# Antibody substitutions against a Paracoccus BLUF domain protein

An exposed loop valine, ringed by three light-chain residues of the starting antibody Fv, marked this site on a BLUF domain-containing protein from an unclassified Paracoccus. All structures and outcomes here were computed rather than measured, so real binding may differ.

Target sequence: MECAFLLYKSRTGVQPRSAECSDILASARRRNEELHLSGYLHLEDGQFYQWLEGPEAALNQVAALIEADPRHYDMTYLWRGTQPQRMFGDWHMGFGSADPGTLFDWVVRSGVTVGDVAGFARGLLGFMLAGARQQQG

Starting Fv: VH: QVQLQQSAAELARPGASVKMSCKASGYTFTESFMHWVKQRPGQGLEWIGYIDPGTGYTEYNQNFKDKTTLTADKSSSTAYMQLNSLTSEDSAVYYCARPDPENKKDYWGQGTLVTVSA VL: DIVLTQSPASLAVSLGQRATISCRASESVLFDGVNYLNWFQQTPGQPPKLLIYGASYLASGVPARFSGSGSGTDFSLNIHPMEEDDTAMYFCQQGLDNPQTFGGGTKLEIK

Modelled complex:
Amino acid sequence: MECAFLLYKSRTGVQPRSAECSDILASARRRNEELHLSGYLHLEDGQFYQWLEGPEAALNQVAALIEADPRHYDMTYLWRGTQPQRMFGDWHMGFGSADPGTLFDWVVRSGVTVGDVAGFARGLLGFMLAGARQQQG
Amino acid sequence: QVQLQQSAAELARPGASVKMSCKASGYTFTESFMHWVKQRPGQGLEWIGYIDPGTGYTEYNQNFKDKTTLTADKSSSTAYMQLNSLTSEDSAVYYCARPDPENKKDYWGQGTLVTVSA
Amino acid sequence: DIVLTQSPASLAVSLGQRATISCRASESVLFDGVNYLNWFQQTPGQPPKLLIYGASYLASGVPARFSGSGSGTDFSLNIHPMEEDDTAMYFCQQGLDNPQTFGGGTKLEIK
């Protein structure tokens, strides 16, 4: 059985070190543990970027909750699908934040041309994987 | 240390196919794109495309889309490029290259020479 | 396709002097405040090596005698002072549009 996944971005007023951000992370980690989901949340320049993966039914259920969550808006799916195995299998929900432009610089310097939306999504995943790896120390 | 080790030179006949490899070490293979570049003797550089080893996503220079196939094997940290329907125009050195945006530099393999002769 | 035209095709410069290589793009490579223009060095028998990214930023480990300037369509690579190790081919490259393209190269040598 393949692993389902989604990747989205959204706008938010939530700040990286706020109580509201801590609440989002705690709720996500608890829910993901119960539903056997894993993922990574990145907050930069007033935007959330999130990868979620796991059982398809659970993922669809959580996607509906995220879509209805008033703590963000202008949600856009960048990529959805299935894959052979998890990317973040040890993480119920990793988290990172960075100065504005950090993600953009990563993707551009990876050699993604302007207008390659699919390349952007893959670069974003690589950025999140690197962030998760760096935090395991 | 990061290293890209490419496979040995290839001698092929027109119409044949060759598949070359680029074995990566010293970094997390699935976190960076792998680019491929062609250089004919005494001529400039041509960008062929890239592959994201983590997902298999590829982006090709349109001029190489029917000529080349890029693949990657995560378990061996190896990227591959296959050239099809070889002609004398395909005689060149082929490089794999990994951009490293985190450290503001790049890494290149030593190149694989392909010679197409009747 | 964005065509990059380098000049001169060949340049000989005395040790300690300034070498200047130019690159002109057929279309602007500036997008959202970023110039998608890089410079590479290739010494004989070696693969290319990134020198400058984003028109003017030095890649890690590249000596400060290398510098880049320009924006939009007109770019320059400067080497000052010229040293023996700088004998090489130099290529500009754009990453704005597919296909990504390289300039035709400039051969730089001592004297």
């Amino acid at each position: 059985m393949e692993c389902a996944f989604l990747l989205y971005k959204s706008r938010t007023g939530v700040q990286p070190r706020s109580a509201e951000c801590s609440d989002i992370l705690a709720s996500a980690r608890r829910r993901n543990e119960e539903l056997h989901l894993s993922g990574y949340l990145h907050l930069e320049d007033g935007q959330f970027y999130q990868w979620l993966e796991g059982p398809e039914a659970a993922l669809n259920q959580v996607a509906a909750l995220i879509e209805a969550d008033p703590r963000h808006y202008d949600m856009t799916y960048l990529w959805r699908g299935t894959q052979p195995q998890r990317m973040f299998g040890d993480w119920h929900m990793g988290f990172g934040s960075a100065d504005p432009g950090t993600l953009f610089d990563w993707v551009v310097r990876s050699g993604v041309t302007v207008g390659d939306v699919a390349g952007f999504a893959r670069g974003l995943l690589g950025f999140m994987l690197a962030g998760a790896r760096q935090q395991q120390g | 240390q990061v290293q890209l080790q490419q496979s040995a030179a290839e001698l092929a006949r027109p119409g044949a196919s060759v598949k070359m490899s680029c074995k990566a070490s010293g970094y997390t293979f699935t976190e960076s794109f792998m680019h491929w570049v062609k250089q004919r003797p005494g001529q400039g550089l041509e960008w062929i495309g890239y592959i994201d080893p983590g997902t298999g996503y590829t982006e090709y220079n349109q001029n190489f889309k029917d000529k080349t196939t890029l693949t990657a094997d995560k378990s061996s940290s190896t990227a591959y490029m296959q050239l099809n329907s070889l002609t004398s125009e395909d005689s060149a050195v082929y490089y794999c290259a990994r951009p490293d945006p985190e450290n503001k530099k790049d890494y290149w393999g030593q190149g694989t020479l392909v010679t197409v002769s009747a | 396709d964005i065509v990059l035209t380098q000049s001169p095709a060949s340049l000989a410069v005395s040790l300690g002097q300034r070498a200047t290589i130019s690159c002109r793009a057929s279309e602007s490579v500036l997008f959202d405040g970023v110039n998608y223009l890089n410079w590479f060095q290739q010494t004989p028998g070696q693969p290319p090596k990134l020198l400058i990214y984003g028109a003017s930023y030095l890649a890690s480990g590249v000596p400060a005698r290398f510098s880049g300037s320009g924006s939009g369509t007109d770019f320059s690579l400067n080497i000052h002072p010229m040293e023996e190790d700088d004998t090489a081919m130099y290529f500009c490259q754009q990453g704005l549009d597919n296909p990504q393209t390289f300039g035709g190269g400039t051969k730089l040598e001592i004297k």

Heavy- and light-chain residues carry the prefixes H: and L:, while target residues, such as that valine, V114, have none. Numbering is sequential along each chain. Each design was built on, and compared with, the best so far, called the incumbent.

Design 1. With E to N at position H:31 and D to V at position H:52, predicted affinity decreased sharply. In CDR-H1, H:E31 had formed a salt bridge with R133, and in CDR-H2, H:D52 had rested against R122. The variant could not be placed reliably. Removing two acids beside target arginines was a plausible cause, though their effects could not be separated.

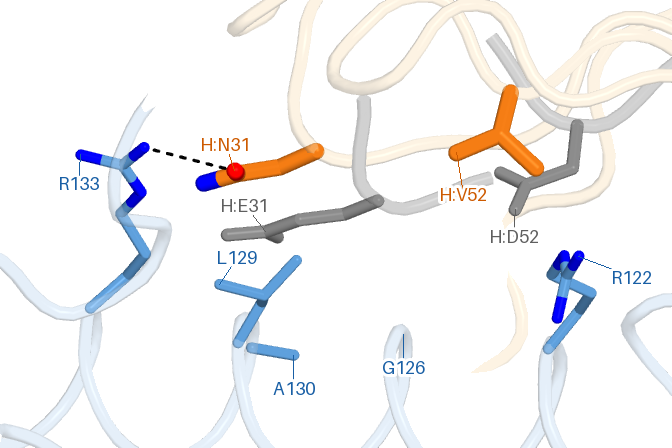
E to N at H:31 and D to V at H:52 near R122 and R133, with old side chains gray, new ones orange and target residues blue. Dashes in these pictures mark polar contacts in a single prediction; some don't hold up in repeat predictions, and the text doesn't count them.

Design 2. The pair Y to F at position H:50 and G to A at position H:54 was predicted to bind far worse. H:Y50 had hydrogen-bonded to D116, while H:G54 only grazed M87. No dependable pose emerged. Phenylalanine lacks the hydroxyl for that bond, but the added methyl at H:54 might also have disturbed CDR-H2.

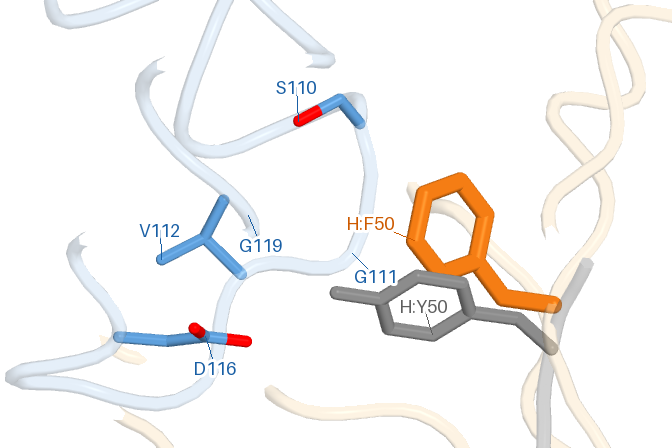
Y to F at H:50, shown with V112, D116 and G119.

Design 3. Computed binding went up with F to Y at position L:31, and this design became the incumbent. Both rings lay against V114 from CDR-L1, and elsewhere H:F33 gained contact with S110. The new hydroxyl had no evident partner, so the local contacts did not explain the gain.

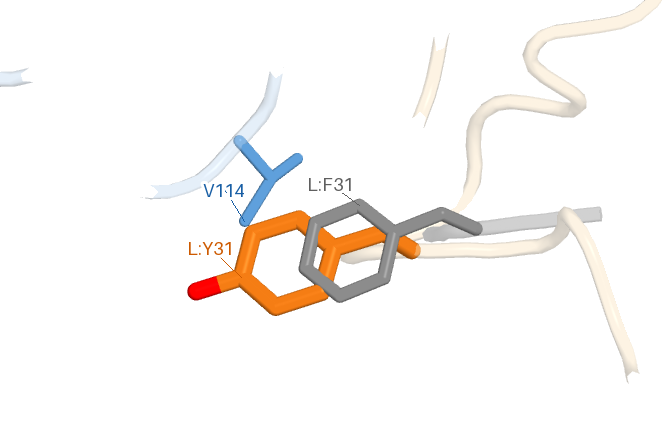
F to Y at L:31 beside V114.

Design 4. After P to H at position H:99, predicted affinity decreased steeply. The CDR-H3 proline had sat against S110, and histidine reached G111 as well. CDR-H2 added contacts, but H:E102 lost both W106 and its salt bridge to R133. The larger residue may have shifted CDR-H3.

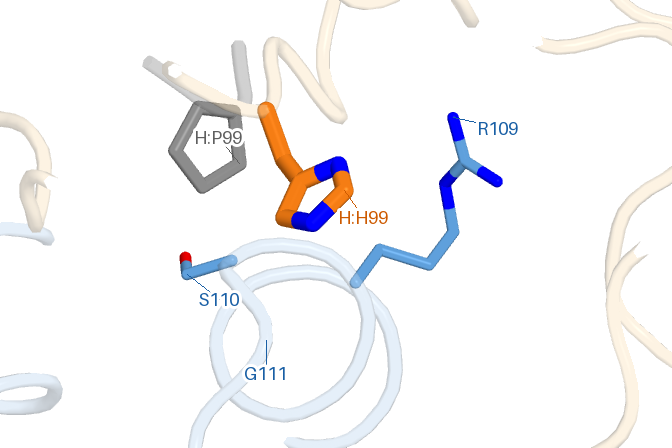
P to H at H:99 with R109, S110 and G111.

Design 5. The substitution P to Y at position H:99 sent computed binding far down. Tyrosine kept S110 and added R109, while H:E31 slipped off L129 and A130. As with histidine, H:F33 left S110. Both results suggested that this spot suited compact, rigid proline better than a bulky aromatic ring.

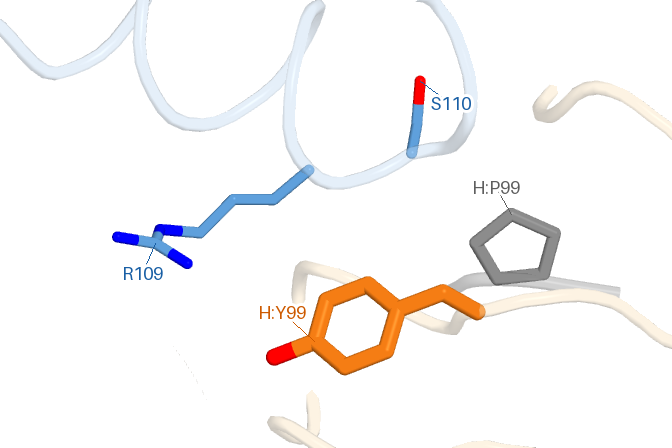
P to Y at H:99 with R109 and S110.

Design 6. Combining Y to F at position L:36 with Y to K at position L:57 increased predicted affinity, and both were carried forward. L:F36 kept V108 and V114 and added F104 and V107, a nonpolar patch suited to a ring without a hydroxyl. In CDR-L2, L:K57 formed a salt bridge with D105, where tyrosine had made no lasting contact. This comparison alone could not divide the credit.

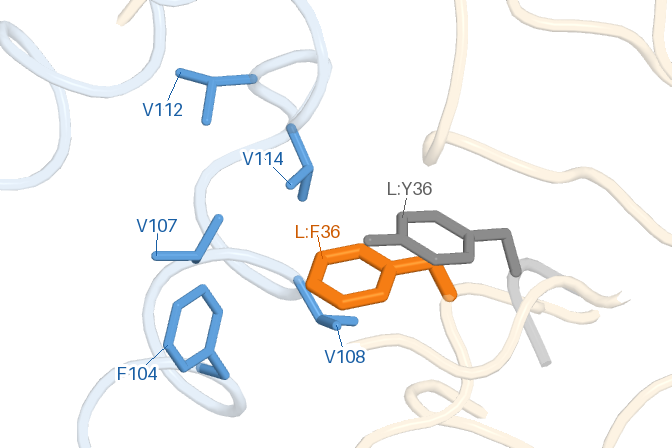
Y to F at L:36 among F104, V107, V108 and V114.

Design 7. With D to N at position H:52, the Fv was predicted to bind much worse. The incumbent's aspartate formed a salt bridge with R122, whereas asparagine hardly reached it, and the hydrogen bond from H:T55 to R122 also disappeared. Because the two side chains are similar in size, the negative charge was probably what mattered.

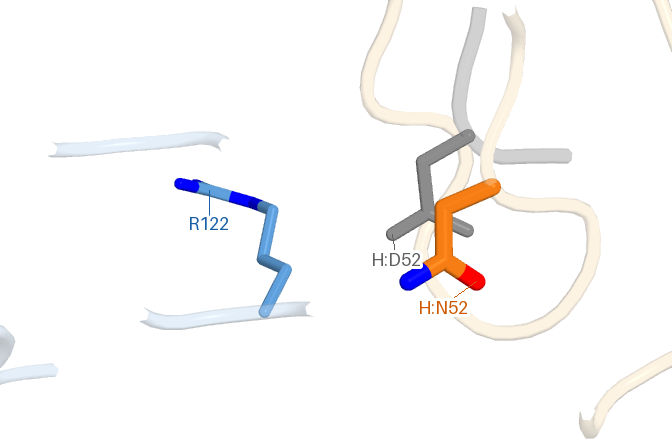
D to N at H:52 beside R122.

Design 8. Y to F at position L:31 together with F to Y at position L:36 brought computed binding down sharply. Both incumbent rings had touched F104 and V114, with L:F36 also covering V107 and V108. The variant's pose was too uncertain to interpret, but keeping L:K57 evidently did not offset these reversions.

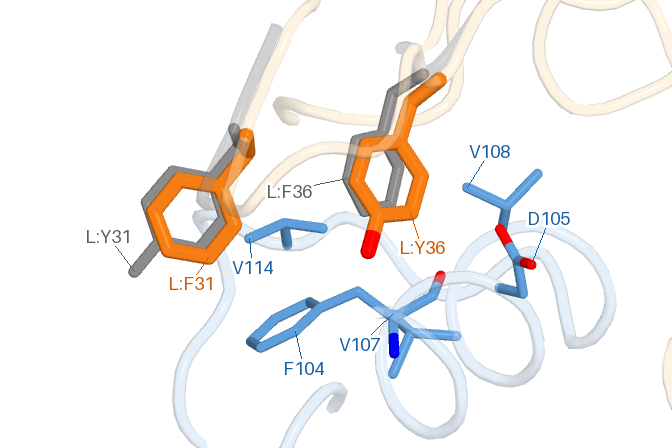
Y to F at L:31 and F to Y at L:36, overlaid on the earlier pose near F104, V108 and V114.

Design 9. Predicted affinity decreased greatly with N to W at position L:38. Asparagine had only brushed V108, while tryptophan pressed against V108 and G111 and hydrogen-bonded to the V108 backbone. However, H:T55 and H:Y57 lost their hold on R122, and H:E59 its bond to T113. The added bulk may have won local contacts at the heavy chain's expense.

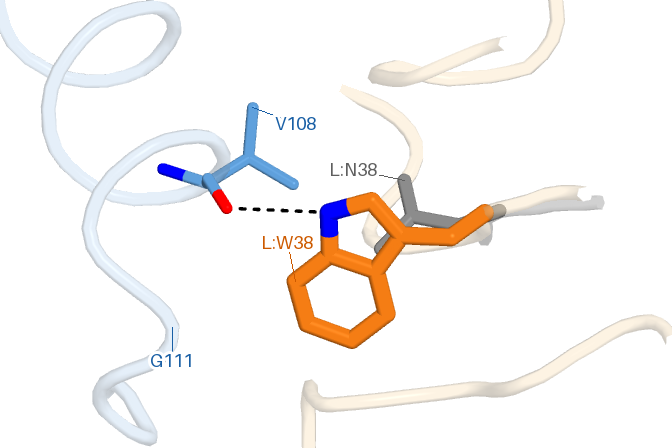
N to W at L:38 with V108 and G111.

Design 10. On its own, F to Y at position L:36 was predicted to bind far worse. The ring retained V108 and V114 but gave up F104 and V107, probably because a hydroxyl was costly to bury there. This isolated the value of phenylalanine from design 6, while that of L:K57 stayed unresolved.

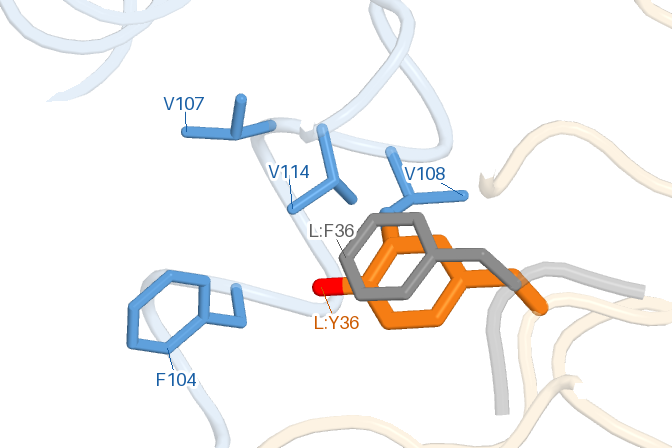
F to Y at L:36 with F104, V107, V108 and V114.

Design 11. When Y to L at position H:50 accompanied F to M at position L:36, computed binding went down by a wide margin. Leucine lost the tyrosine's hydrogen bonds to D116 and the T113 backbone and scarcely met V112. Methionine, like tyrosine at L:36, missed F104 and V107, hinting that the patch needed a flat ring as well as nonpolar character. Either substitution could have caused the drop.

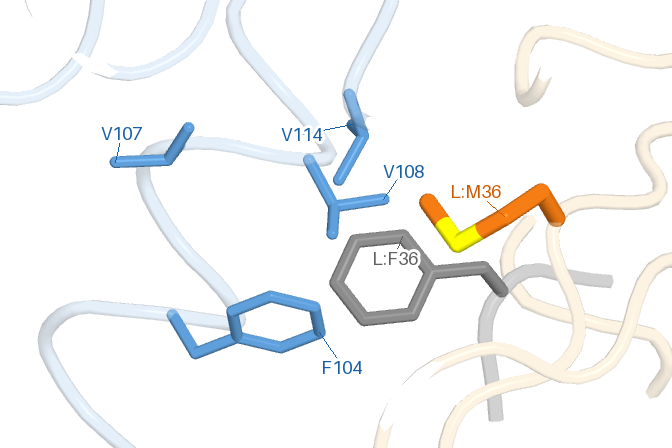
F to M at L:36 with F104, V107, V108 and V114.

Design 12. N to D at position L:35 plus L to G at position L:96 gave a large decrease in predicted affinity. L:N35 had lightly touched V108, and aspartate found no stable partner. In CDR-L3, glycine kept the backbone hydrogen bond with V114 but lost the one with G115, along with leucine's packing against V114. Those losses seemed the likelier cause, although neither substitution was tested alone.

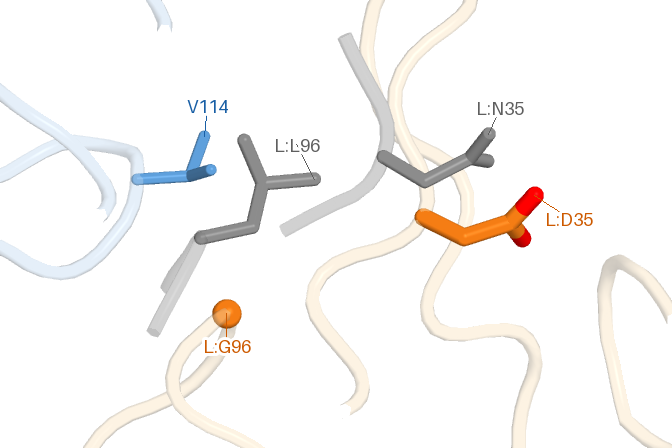
N to D at L:35 and L to G at L:96, shown with V114.

Design 13. The design carrying P to L at position H:101 was predicted to bind much worse. Proline had nestled against W106, R109 and S110, with a hydrogen bond from its backbone to R109. The variant had no trustworthy pose, but proline's ring may have held CDR-H3 in a shape that fitted this helix.

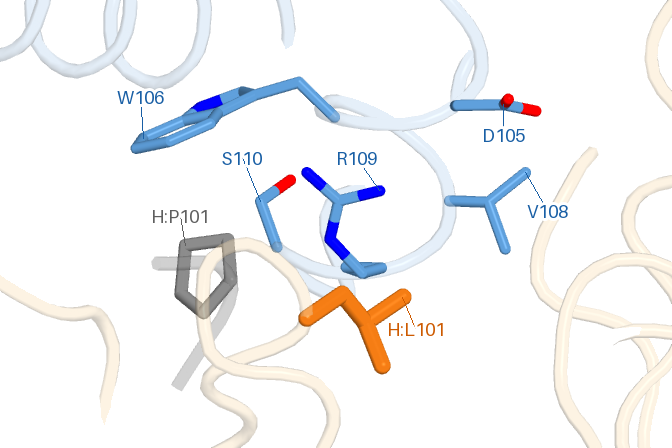
P to L at H:101, overlaid on the earlier pose near W106, R109 and S110.

Design 14. With D to R at position L:32 and G to A at position L:95, computed binding went up, and both entered the incumbent. L:D32 had sat near the like-charged D45. Arginine made a salt bridge with D45, hydrogen-bonded to its backbone and added Q47 while keeping F104. L:A95 lost glycine's backbone bond with V114, and hydrogen bonding to T113 passed from H:Y50, H:E59 and L:Q100 to L:N98. Turning repulsion into attraction was an appealing explanation, but it was not isolated.

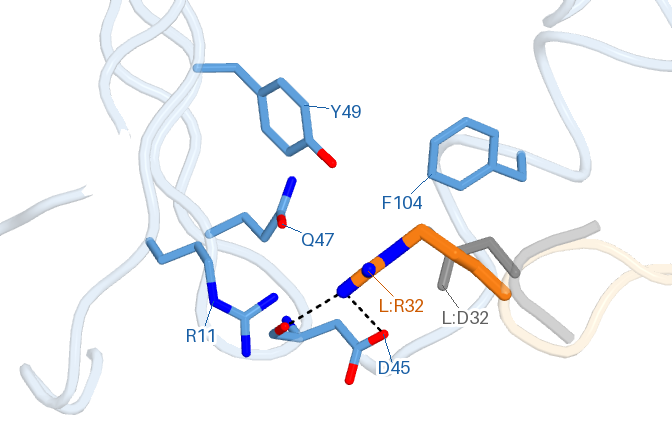
D to R at L:32 with D45, Q47 and F104.

Design 15. T to D at position H:55 left predicted affinity about unchanged, so the incumbent stayed. Threonine had touched W79 and hydrogen-bonded to R122, and aspartate exchanged both for a salt bridge with R122. With H:D52 already paired to that arginine, a second acid may have offered little net benefit.

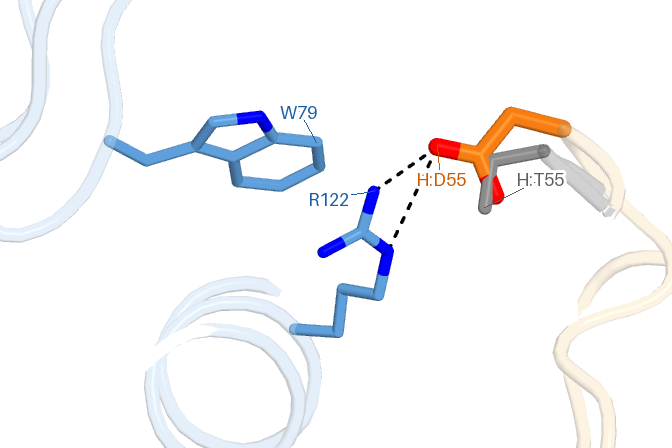
T to D at H:55 with W79 and R122.

The best overall was design 14, predicted to bind far better than the start. All its substitutions were in the light chain: F to Y at L:31, D to R at L:32, Y to F at L:36, Y to K at L:57 and G to A at L:95.

Final Fv: VH: QVQLQQSAAELARPGASVKMSCKASGYTFTESFMHWVKQRPGQGLEWIGYIDPGTGYTEYNQNFKDKTTLTADKSSSTAYMQLNSLTSEDSAVYYCARPDPENKKDYWGQGTLVTVSA VL: DIVLTQSPASLAVSLGQRATISCRASESVLYRGVNFLNWFQQTPGQPPKLLIYGASKLASGVPARFSGSGSGTDFSLNIHPMEEDDTAMYFCQQALDNPQTFGGGTKLEIK

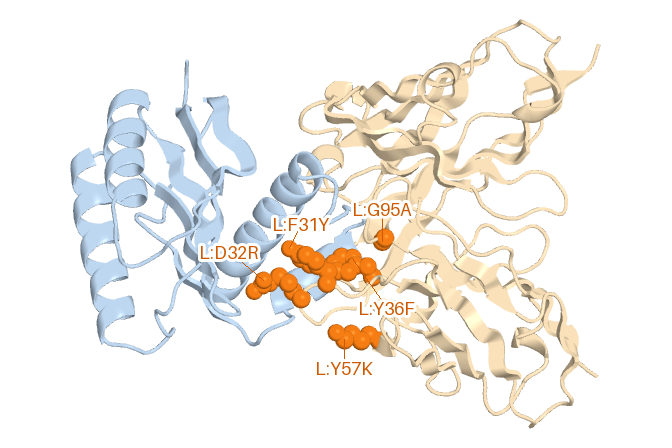
The whole final complex, with the target pale blue, the binder pale orange and side chains that differ from the start as orange spheres.

Against this target, the predictions favored covering the nonpolar patch of F104, V107, V108 and V114 with phenylalanine at L:36 and tyrosine at L:31. Leucine at L:96 also lay against V114, though it was changed only in a pair. Around the patch they favored complementary charges, most clearly aspartate at H:52 facing R122. Arginine at L:32 facing D45, lysine at L:57 facing D105 and the H:Y50 hydroxyl facing D116 had support only from paired substitutions. Along the stretch from W106 to G111, proline was preferred at both H:99 and H:101.

The predictions argued against a hydroxyl at L:36, a neutral residue at H:52 and large rings at H:99 or L:38, where new local contacts came with losses elsewhere in the interface.